The starting design is a 125-residue nanobody (VHH) set against a putative snRNP Sm-like protein from Archaea. Structures and binding effects here are all inferred by computation, not observed.

Target: MTRPFDELTKVLGQQVLVRLKGDRIVRGTLASFDVHLNIILENAEELANNEEQSVKEKYPKIMVRGDNIIFIAL

Starting design: QVQLQESGGGLVQAGGSLRLSCAASGRTDDIIAMGWFRQAPGKEREFVAAIYWKSGGAKYVDSVKGRFTISRDNSKNTVYLEMNSLKPEDTAVYYCGARTDASALISEPERYDYWGQGTQVTVSS

In silico complex, binder last:
């Protein structure tokens, strides 16, 4: 049986895309997560919410609070 | 519980190579990541390299990038550290660690649940 956090475990160390509240998009290497779905992304990039998804901003490391996450594309 | 057994350490001249191995046994199903840390006399244990068990994603400390390669063999529950272009500064006891917790970064030694006994690497000039 596969639980949602088991799927996140499989992508630790890989790049993920995260949709946040306020129609914001970030991608980065999933470095950690906790039971509240607070996540650490390394080498993170905030993307423009358009078809080109150009990089708006870069961050070496960010923590994203779980309550701001709409979904994580695996 | 998990037991870790390191091997492969030794004495080597600068510029030489060594390959470290760490075999995990026991209840290994919950391992999230395995890594290598090192401790020189009078210094804190420092992160060297770690690998996420499921994805194979790896992280290295900057001072070893391009010289060291971490890899894993899931069928043997073993992680390897291939060390090339060794420098006297690499002299230390190398420890293998394993962690079962996803909530911390793989470079944080205090969040590793299991440790091997260490293997000495000595690089002569």
């Amino acid at each position: 049986m596969t639980r949602p956090f088991d799927e996140l475990t499989k992508v630790l160390g890989q790049q993920v895309l995260v949709r946040l509240k306020g129609d914001r998009i970030v991608r980065g290497t999933l470095a950690s997560f906790d039971v509240h779905l607070n996540i650490i992304l390394e080498n993170a990039e905030e993307l423009a919410n358009n078809e080109e998804q150009s990089v708006k901003e870069k961050y070496p490391k960010i923590m994203v609070r779980g309550d701001n996450i709409i979904f994580i594309a695996l | 519980q998990v037991q870790l057994q390191e091997s492969g350490g030794g004495l080597v001249q600068a510029g030489g190579s060594l390959r470290l191995s760490c075999a995990a046994s026991g209840r290994t199903d919950d391992i999230i990541a395995m890594g290598w840390f090192r401790q020189a006399p009078g210094k804190e244990r420092e992160f060297v390299a770690a690998i996420y068990w499921k994805s194979g994603g790896a992280k290295y400390v900057d001072s070893v990038k391009g010289r060291f390669t971490i890899s894993r063999d899931n069928s043997k529950n073993t992680v390897y550290l291939e060390m090339n272009s060794l420098k006297p500064e690499d002299t230390a006891v190398y420890y293998c660690g394993a962690r079962t917790d996803a909530s911390a970064l793989i470079s944080e030694p205090e969040r590793y649940d299991y440790w091997g006994q260490g293997t000495q690497v000595t690089v002569s000039s």

Residues are numbered sequentially along each chain, not by an antibody scheme. The binder's CDR2 lies against the target from helical Lys10 through loop residue Leu12 to Gln14, and also reaches Ala31. Binder Lys59 forms a salt bridge with target Glu42. CDR3 pairs backbone to backbone with the target strand at Phe33 and rests on neighboring residues. Each step mutates the current lead, initially this design.

## Step 1: A104V

Problem: Binder Ala104, in CDR3, only grazes target Ala31 and Ser32. What is the predicted binding verdict on A104V?

Solution: Unfavorable: weaker predicted binding. No reliable pose emerges. Branched valine may crowd the neighboring backbone pairing.

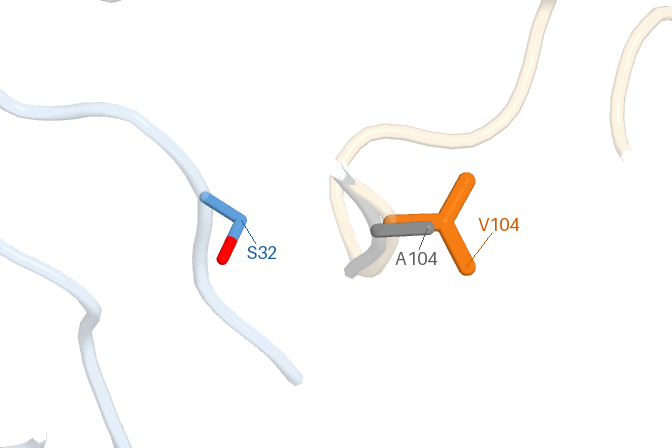
A104V beside target Ser32, with the old side chain gray, the new one orange and target residues blue. Here and below, any dashes link polar atoms that lie close in one sampled model; the text counts only contacts that most of the models share.

## Step 2: Y52P

Problem: Binder Tyr52, in CDR2, rests on target Leu12 and Gly13 and hydrogen-bonds to the Ala31 backbone. Is Y52P predicted to be better, worse or a tie?

Solution: Far worse, and the binder's placement becomes uncertain. Proline removes the aromatic surface and may also distort the loop.

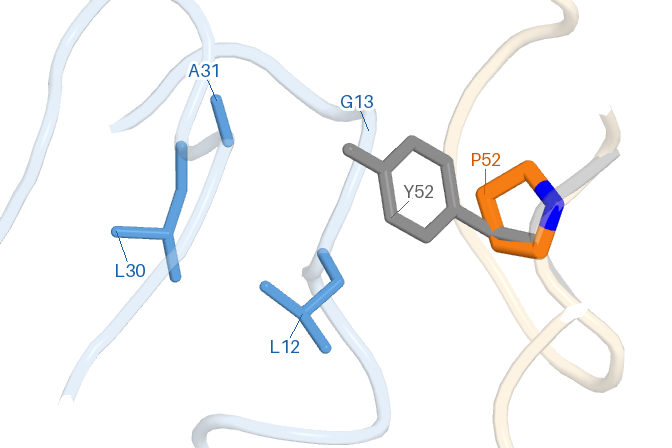
Y52P laid onto the earlier pose, with target Leu12, Gly13 and Ala31.

## Step 3: S55N

Problem: Binder Ser55, in CDR2, hydrogen-bonds to the backbone of target Leu12 and touches Gln14. Would you regret ordering S55N?

Solution: Probably; predicted binding gets worse, with no dependable pose. Asparagine can hydrogen-bond too, but may be too large to do so here.

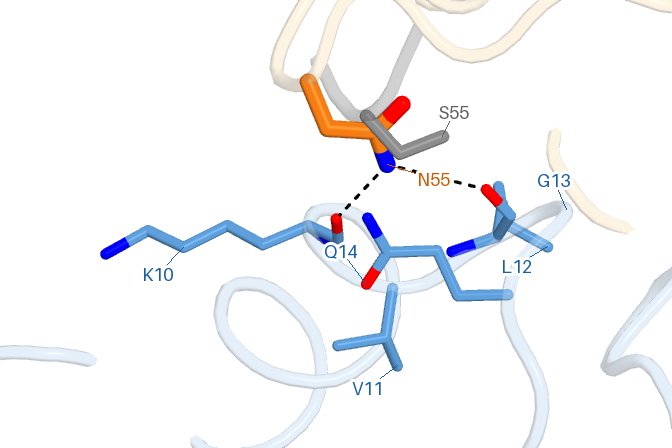
S55N with target Leu12, Gly13 and Gln14.

## Step 4: S103D

Problem: Binder Ser103, in CDR3, pairs with the backbone of target Phe33 and touches Asp34. Does S103D retain, exceed or fall short of the lead's predicted binding?

Solution: It roughly retains it, and the lead stands. Both contacts persist despite the negative charge near Asp34, probably because the hydrogen bond uses only backbone atoms.

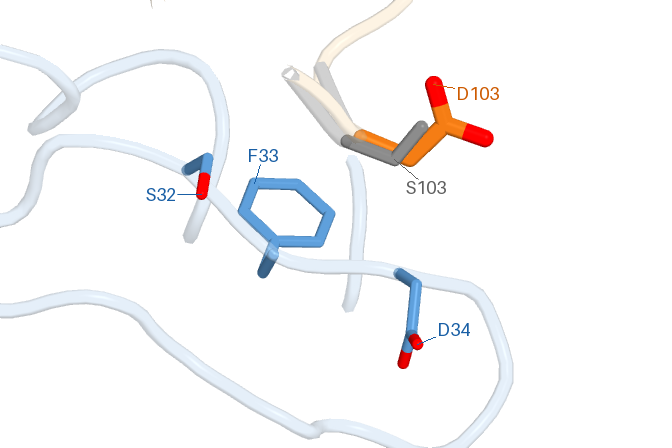
S103D with target Ser32, Phe33 and Asp34.

## Step 5: Y52D

Problem: Binder Tyr52 contacts target Leu12, Gly13 and Ala31. What is the predicted verdict on Y52D?

Solution: Unfavorable: much weaker predicted binding, without a trustworthy pose. Short, charged aspartate probably cannot cover the surface the ring covers.

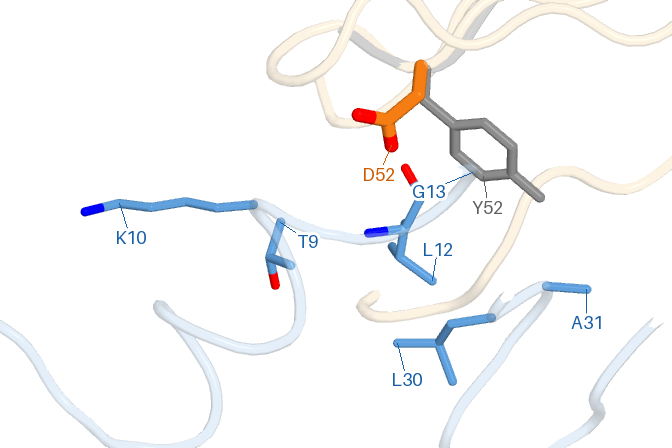
Y52D laid onto the earlier pose, with target Leu12, Gly13 and Ala31.

## Step 6: G57L/L105F

Problem: Binder Gly57, in CDR2, brushes target Gly13, while Leu105, in CDR3, sits against target Ala31 and Ile40. Tag the prediction for G57L/L105F: better, worse or tie.

Solution: Far worse. The model finds no convincing placement. Both mutations add bulk, so either could cause crowding.

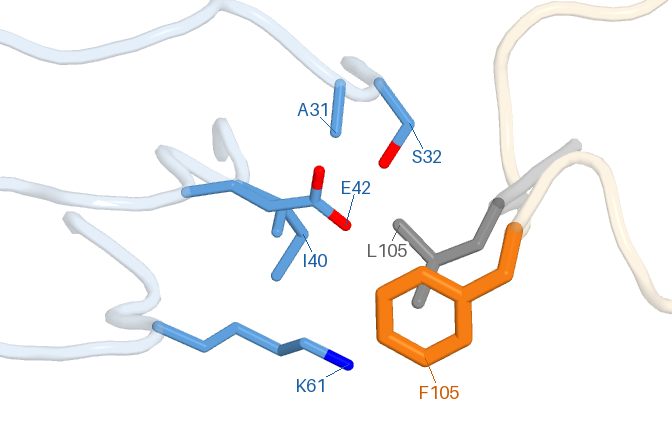
L105F with target Ala31, Ile40 and Glu42.

## Step 7: S107D

Problem: Binder Ser107, in CDR3, makes no lasting target contact. Is S107D an order you would regret?

Solution: No, it improves predicted binding and becomes the current lead. Asp107 also stays clear of the target, so contacts do not explain the gain.

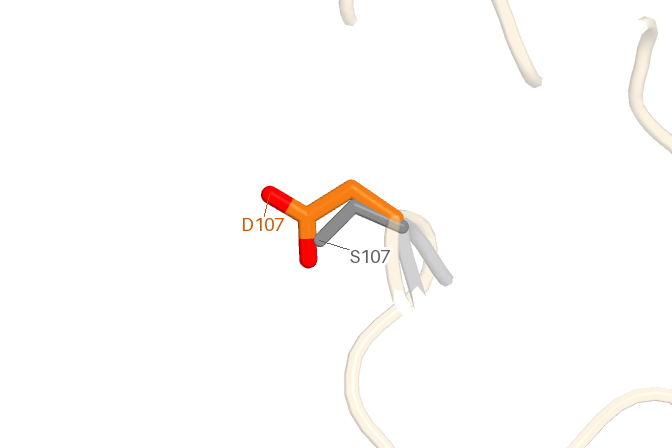
S107D, with no target residue close enough to draw.

## Step 8: A102G/S103T

Problem: Binder Ala102 and Ser103 both pair with the backbone of target Phe33; Ala102 also leans on Phe33, and Ser103 on Asp34. Does A102G/S103T match, exceed or fall short of the lead's predicted binding?

Solution: It falls far short, with no reliable pose. Glycine's flexibility or threonine's branching could upset the pairing; this step cannot separate them.

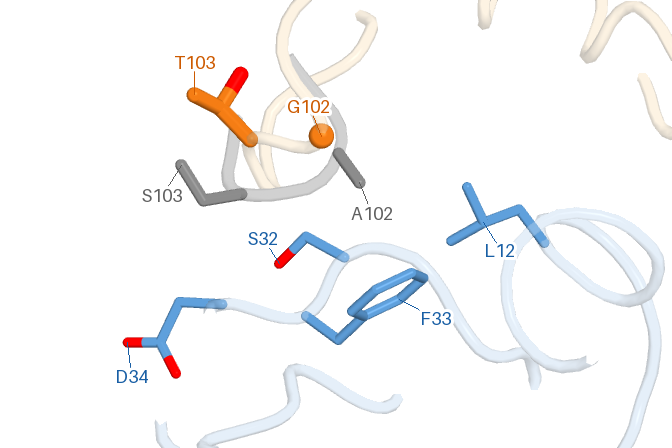
A102G/S103T laid onto the earlier pose, with target Ser32, Phe33 and Asp34.

## Step 9: K54Y

Problem: Binder Lys54, in CDR2, lies against target Lys10. What is the predicted verdict on K54Y?

Solution: Indifferent: no real change in predicted binding, so Lys54 stays. Tyr54 touches both Thr9 and Lys10, and binder Ile32 now reaches Thr9 too. Extra contact with this helix apparently adds little.

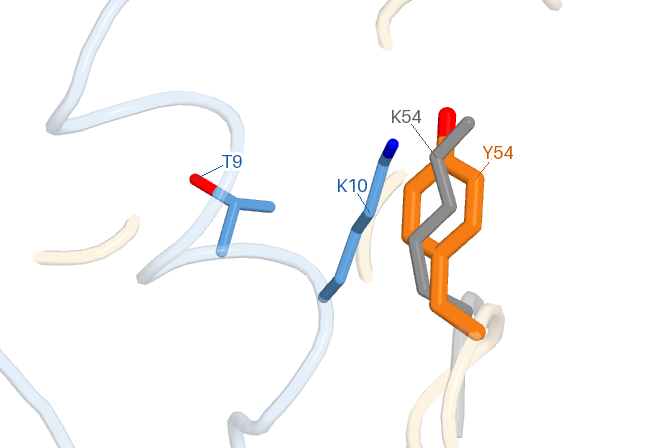
K54Y with target Thr9 and Lys10.

## Step 10: Y52F/T100L

Problem: Binder Tyr52 covers target Leu12 and Gly13 and hydrogen-bonds to Ala31; Thr100, in CDR3, has no regular target contact. Tag the prediction for Y52F/T100L: better, worse or tie.

Solution: Better, and both mutations join the lead. Phe52 keeps the packing without the hydrogen bond, suggesting that the ring matters more than the hydroxyl. Leu100 makes no steady contact. Neither mutation can be credited alone.

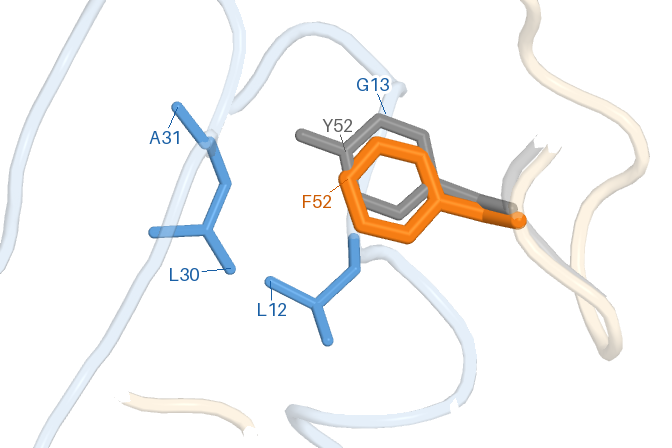
Y52F with target Leu12, Gly13 and Ala31.

## Step 11: A58T

Problem: Binder Ala58, in CDR2, has no consistent contact with the target. Would you regret ordering A58T?

Solution: Not really; predicted binding is about unchanged, and the lead keeps Ala58. Thr58 also stays off the target, which likely explains the tolerance.

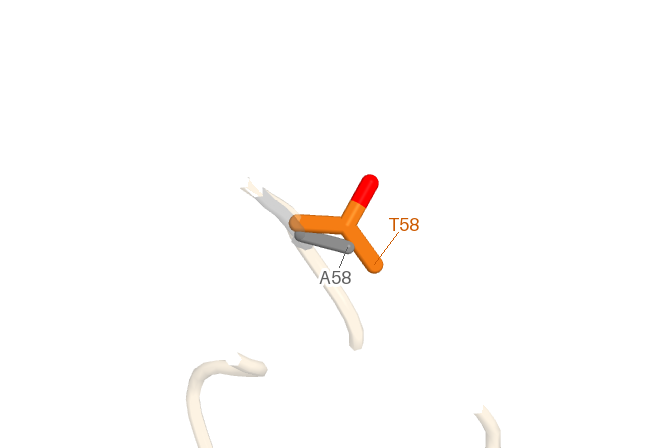
A58T, with no target residue near enough to show.

## Step 12: F52T/S55E

Problem: Binder Phe52 rests on target Leu12 and Gly13, while Ser55 bonds to the Leu12 backbone and touches Gln14. Does F52T/S55E retain, exceed or fall short of the lead's predicted binding?

Solution: It falls far short, and the pose is uncertain. Losing the ring, replacing the small serine with long, charged glutamate, or both could be responsible.

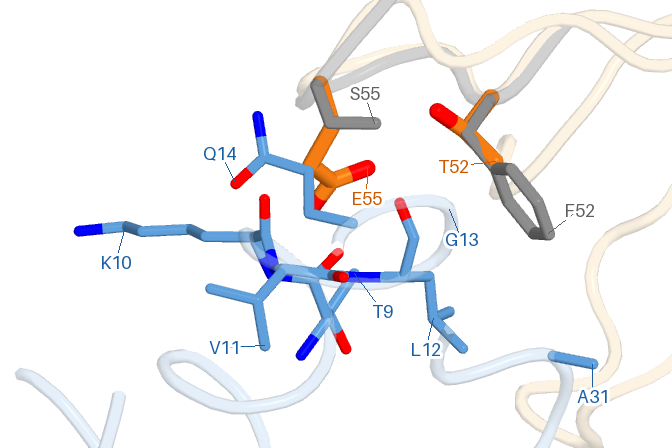
F52T/S55E laid onto the earlier pose, with target Leu12, Gly13, Gln14 and Ala31.

## Step 13: S55F

Problem: Binder Ser55 sits against target Gln14, hydrogen-bonded to Leu12. What is the predicted verdict on S55F?

Solution: Unfavorable: much weaker predicted binding, with no credible placement. Phenylalanine lacks the hydroxyl and is probably too bulky this close to the target backbone.

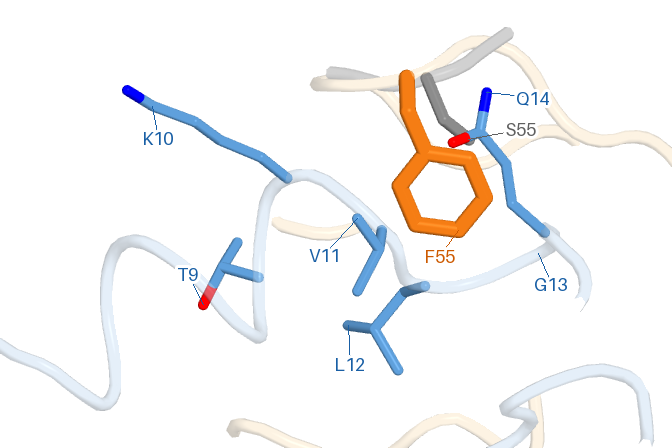
S55F laid onto the earlier pose, with target Leu12, Gly13 and Gln14.

## Step 14: R99L

Problem: Binder Arg99, in CDR3, makes no sustained target contact. Is R99L predicted to be better, worse or a tie?

Solution: Better, making this the current lead. Leu99 has no sustained contact either, so contacts leave the gain unexplained. An effect on loop shape is one possibility.

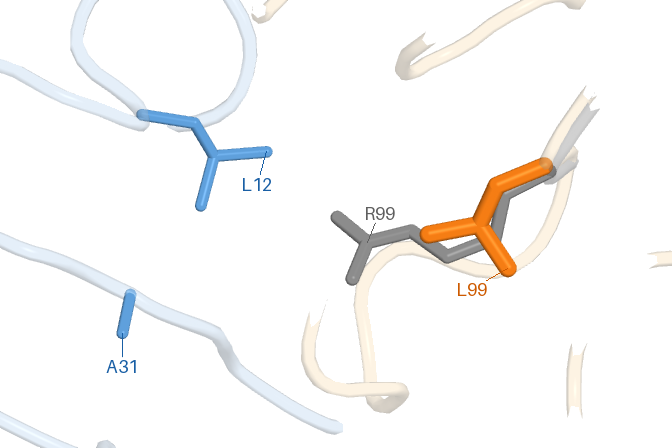
R99L with target Leu12 and Ala31.

## Step 15: F52D

Problem: In the current lead, binder Phe52 lies against target Leu12, Gly13 and Ala31. Is F52D an order you would regret?

Solution: Probably; predicted binding gets far worse, and no dependable pose remains. As in step 5, a small charged group seems a poor substitute for a ring on this largely nonpolar patch.

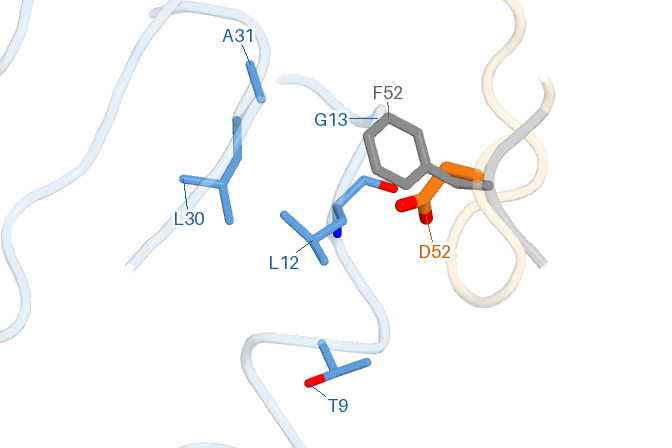
F52D laid onto the earlier pose, with target Leu12, Gly13 and Ala31.

## Step 16: S55R

Problem: Binder Ser55 still bonds to target Leu12 and touches Gln14. Does S55R match, exceed or fall short of the lead's predicted binding?

Solution: It falls far short. Arg55 lies against Lys10 and Gln14 but loses the Leu12 hydrogen bond. Like the other replacements here, it is probably too large to take serine's place.

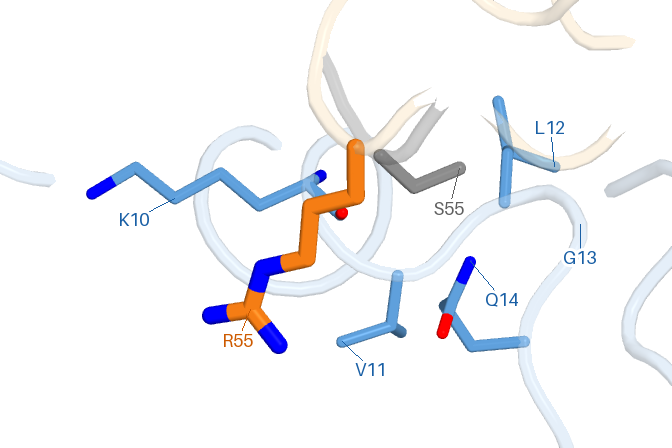
S55R with target Lys10, Leu12 and Gln14.

## Step 17: A102Q/L105W

Problem: Binder Ala102 touches target Phe33 and pairs with its backbone; Leu105 rests on target Ala31 and Ile40. What is the predicted verdict on A102Q/L105W?

Solution: Unfavorable: much weaker predicted binding, without a reliable pose. Either larger side chain could push CDR3 off the strand.

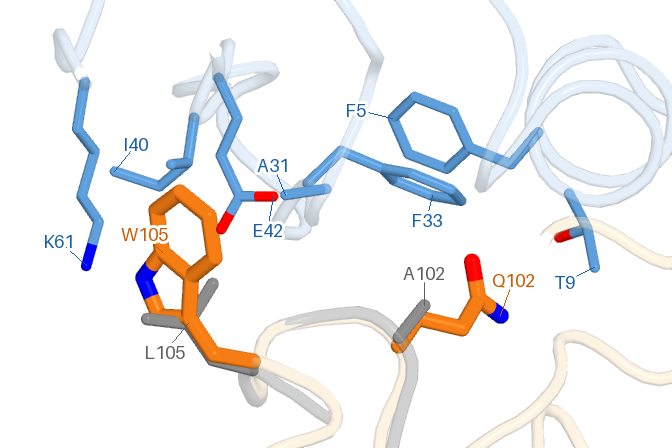
A102Q/L105W laid onto the earlier pose, with target Ala31, Phe33 and Ile40.

## What this target wants

The best design is the lead from step 14, carrying Y52F/R99L/T100L/S107D. It is predicted to bind far better than the start, with a confidently modelled interface.

Final design: QVQLQESGGGLVQAGGSLRLSCAASGRTDDIIAMGWFRQAPGKEREFVAAIFWKSGGAKYVDSVKGRFTISRDNSKNTVYLEMNSLKPEDTAVYYCGALLDASALIDEPERYDYWGQGTQVTVSS

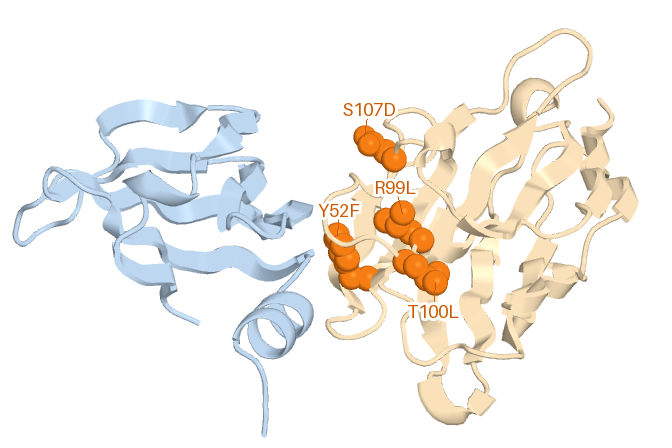
The final complex, target pale blue and binder pale orange, with side chains that differ from the start as orange spheres.

In CDR2, the predictions favor an aromatic ring at binder position 52, over target Leu12, Gly13 and Ala31, and a small serine at 55, bonded to the Leu12 backbone. They disfavor proline or aspartate at 52 and every larger residue tried at 55. Position 54 accepts lysine or tyrosine. Lys59 keeps its salt bridge to target Glu42 but is never varied.

In CDR3, they favor Ala102 and serine or aspartate at 103, paired with the Phe33 backbone, then Ala104, and Leu105 against target Ala31 and Ile40. Added bulk at 102, 104 and 105 looks risky, although 102 and 105 change only in double mutants. The predictions also favor Leu99, Asp107 and, together with Phe52, Leu100, though these three make no steady target contact.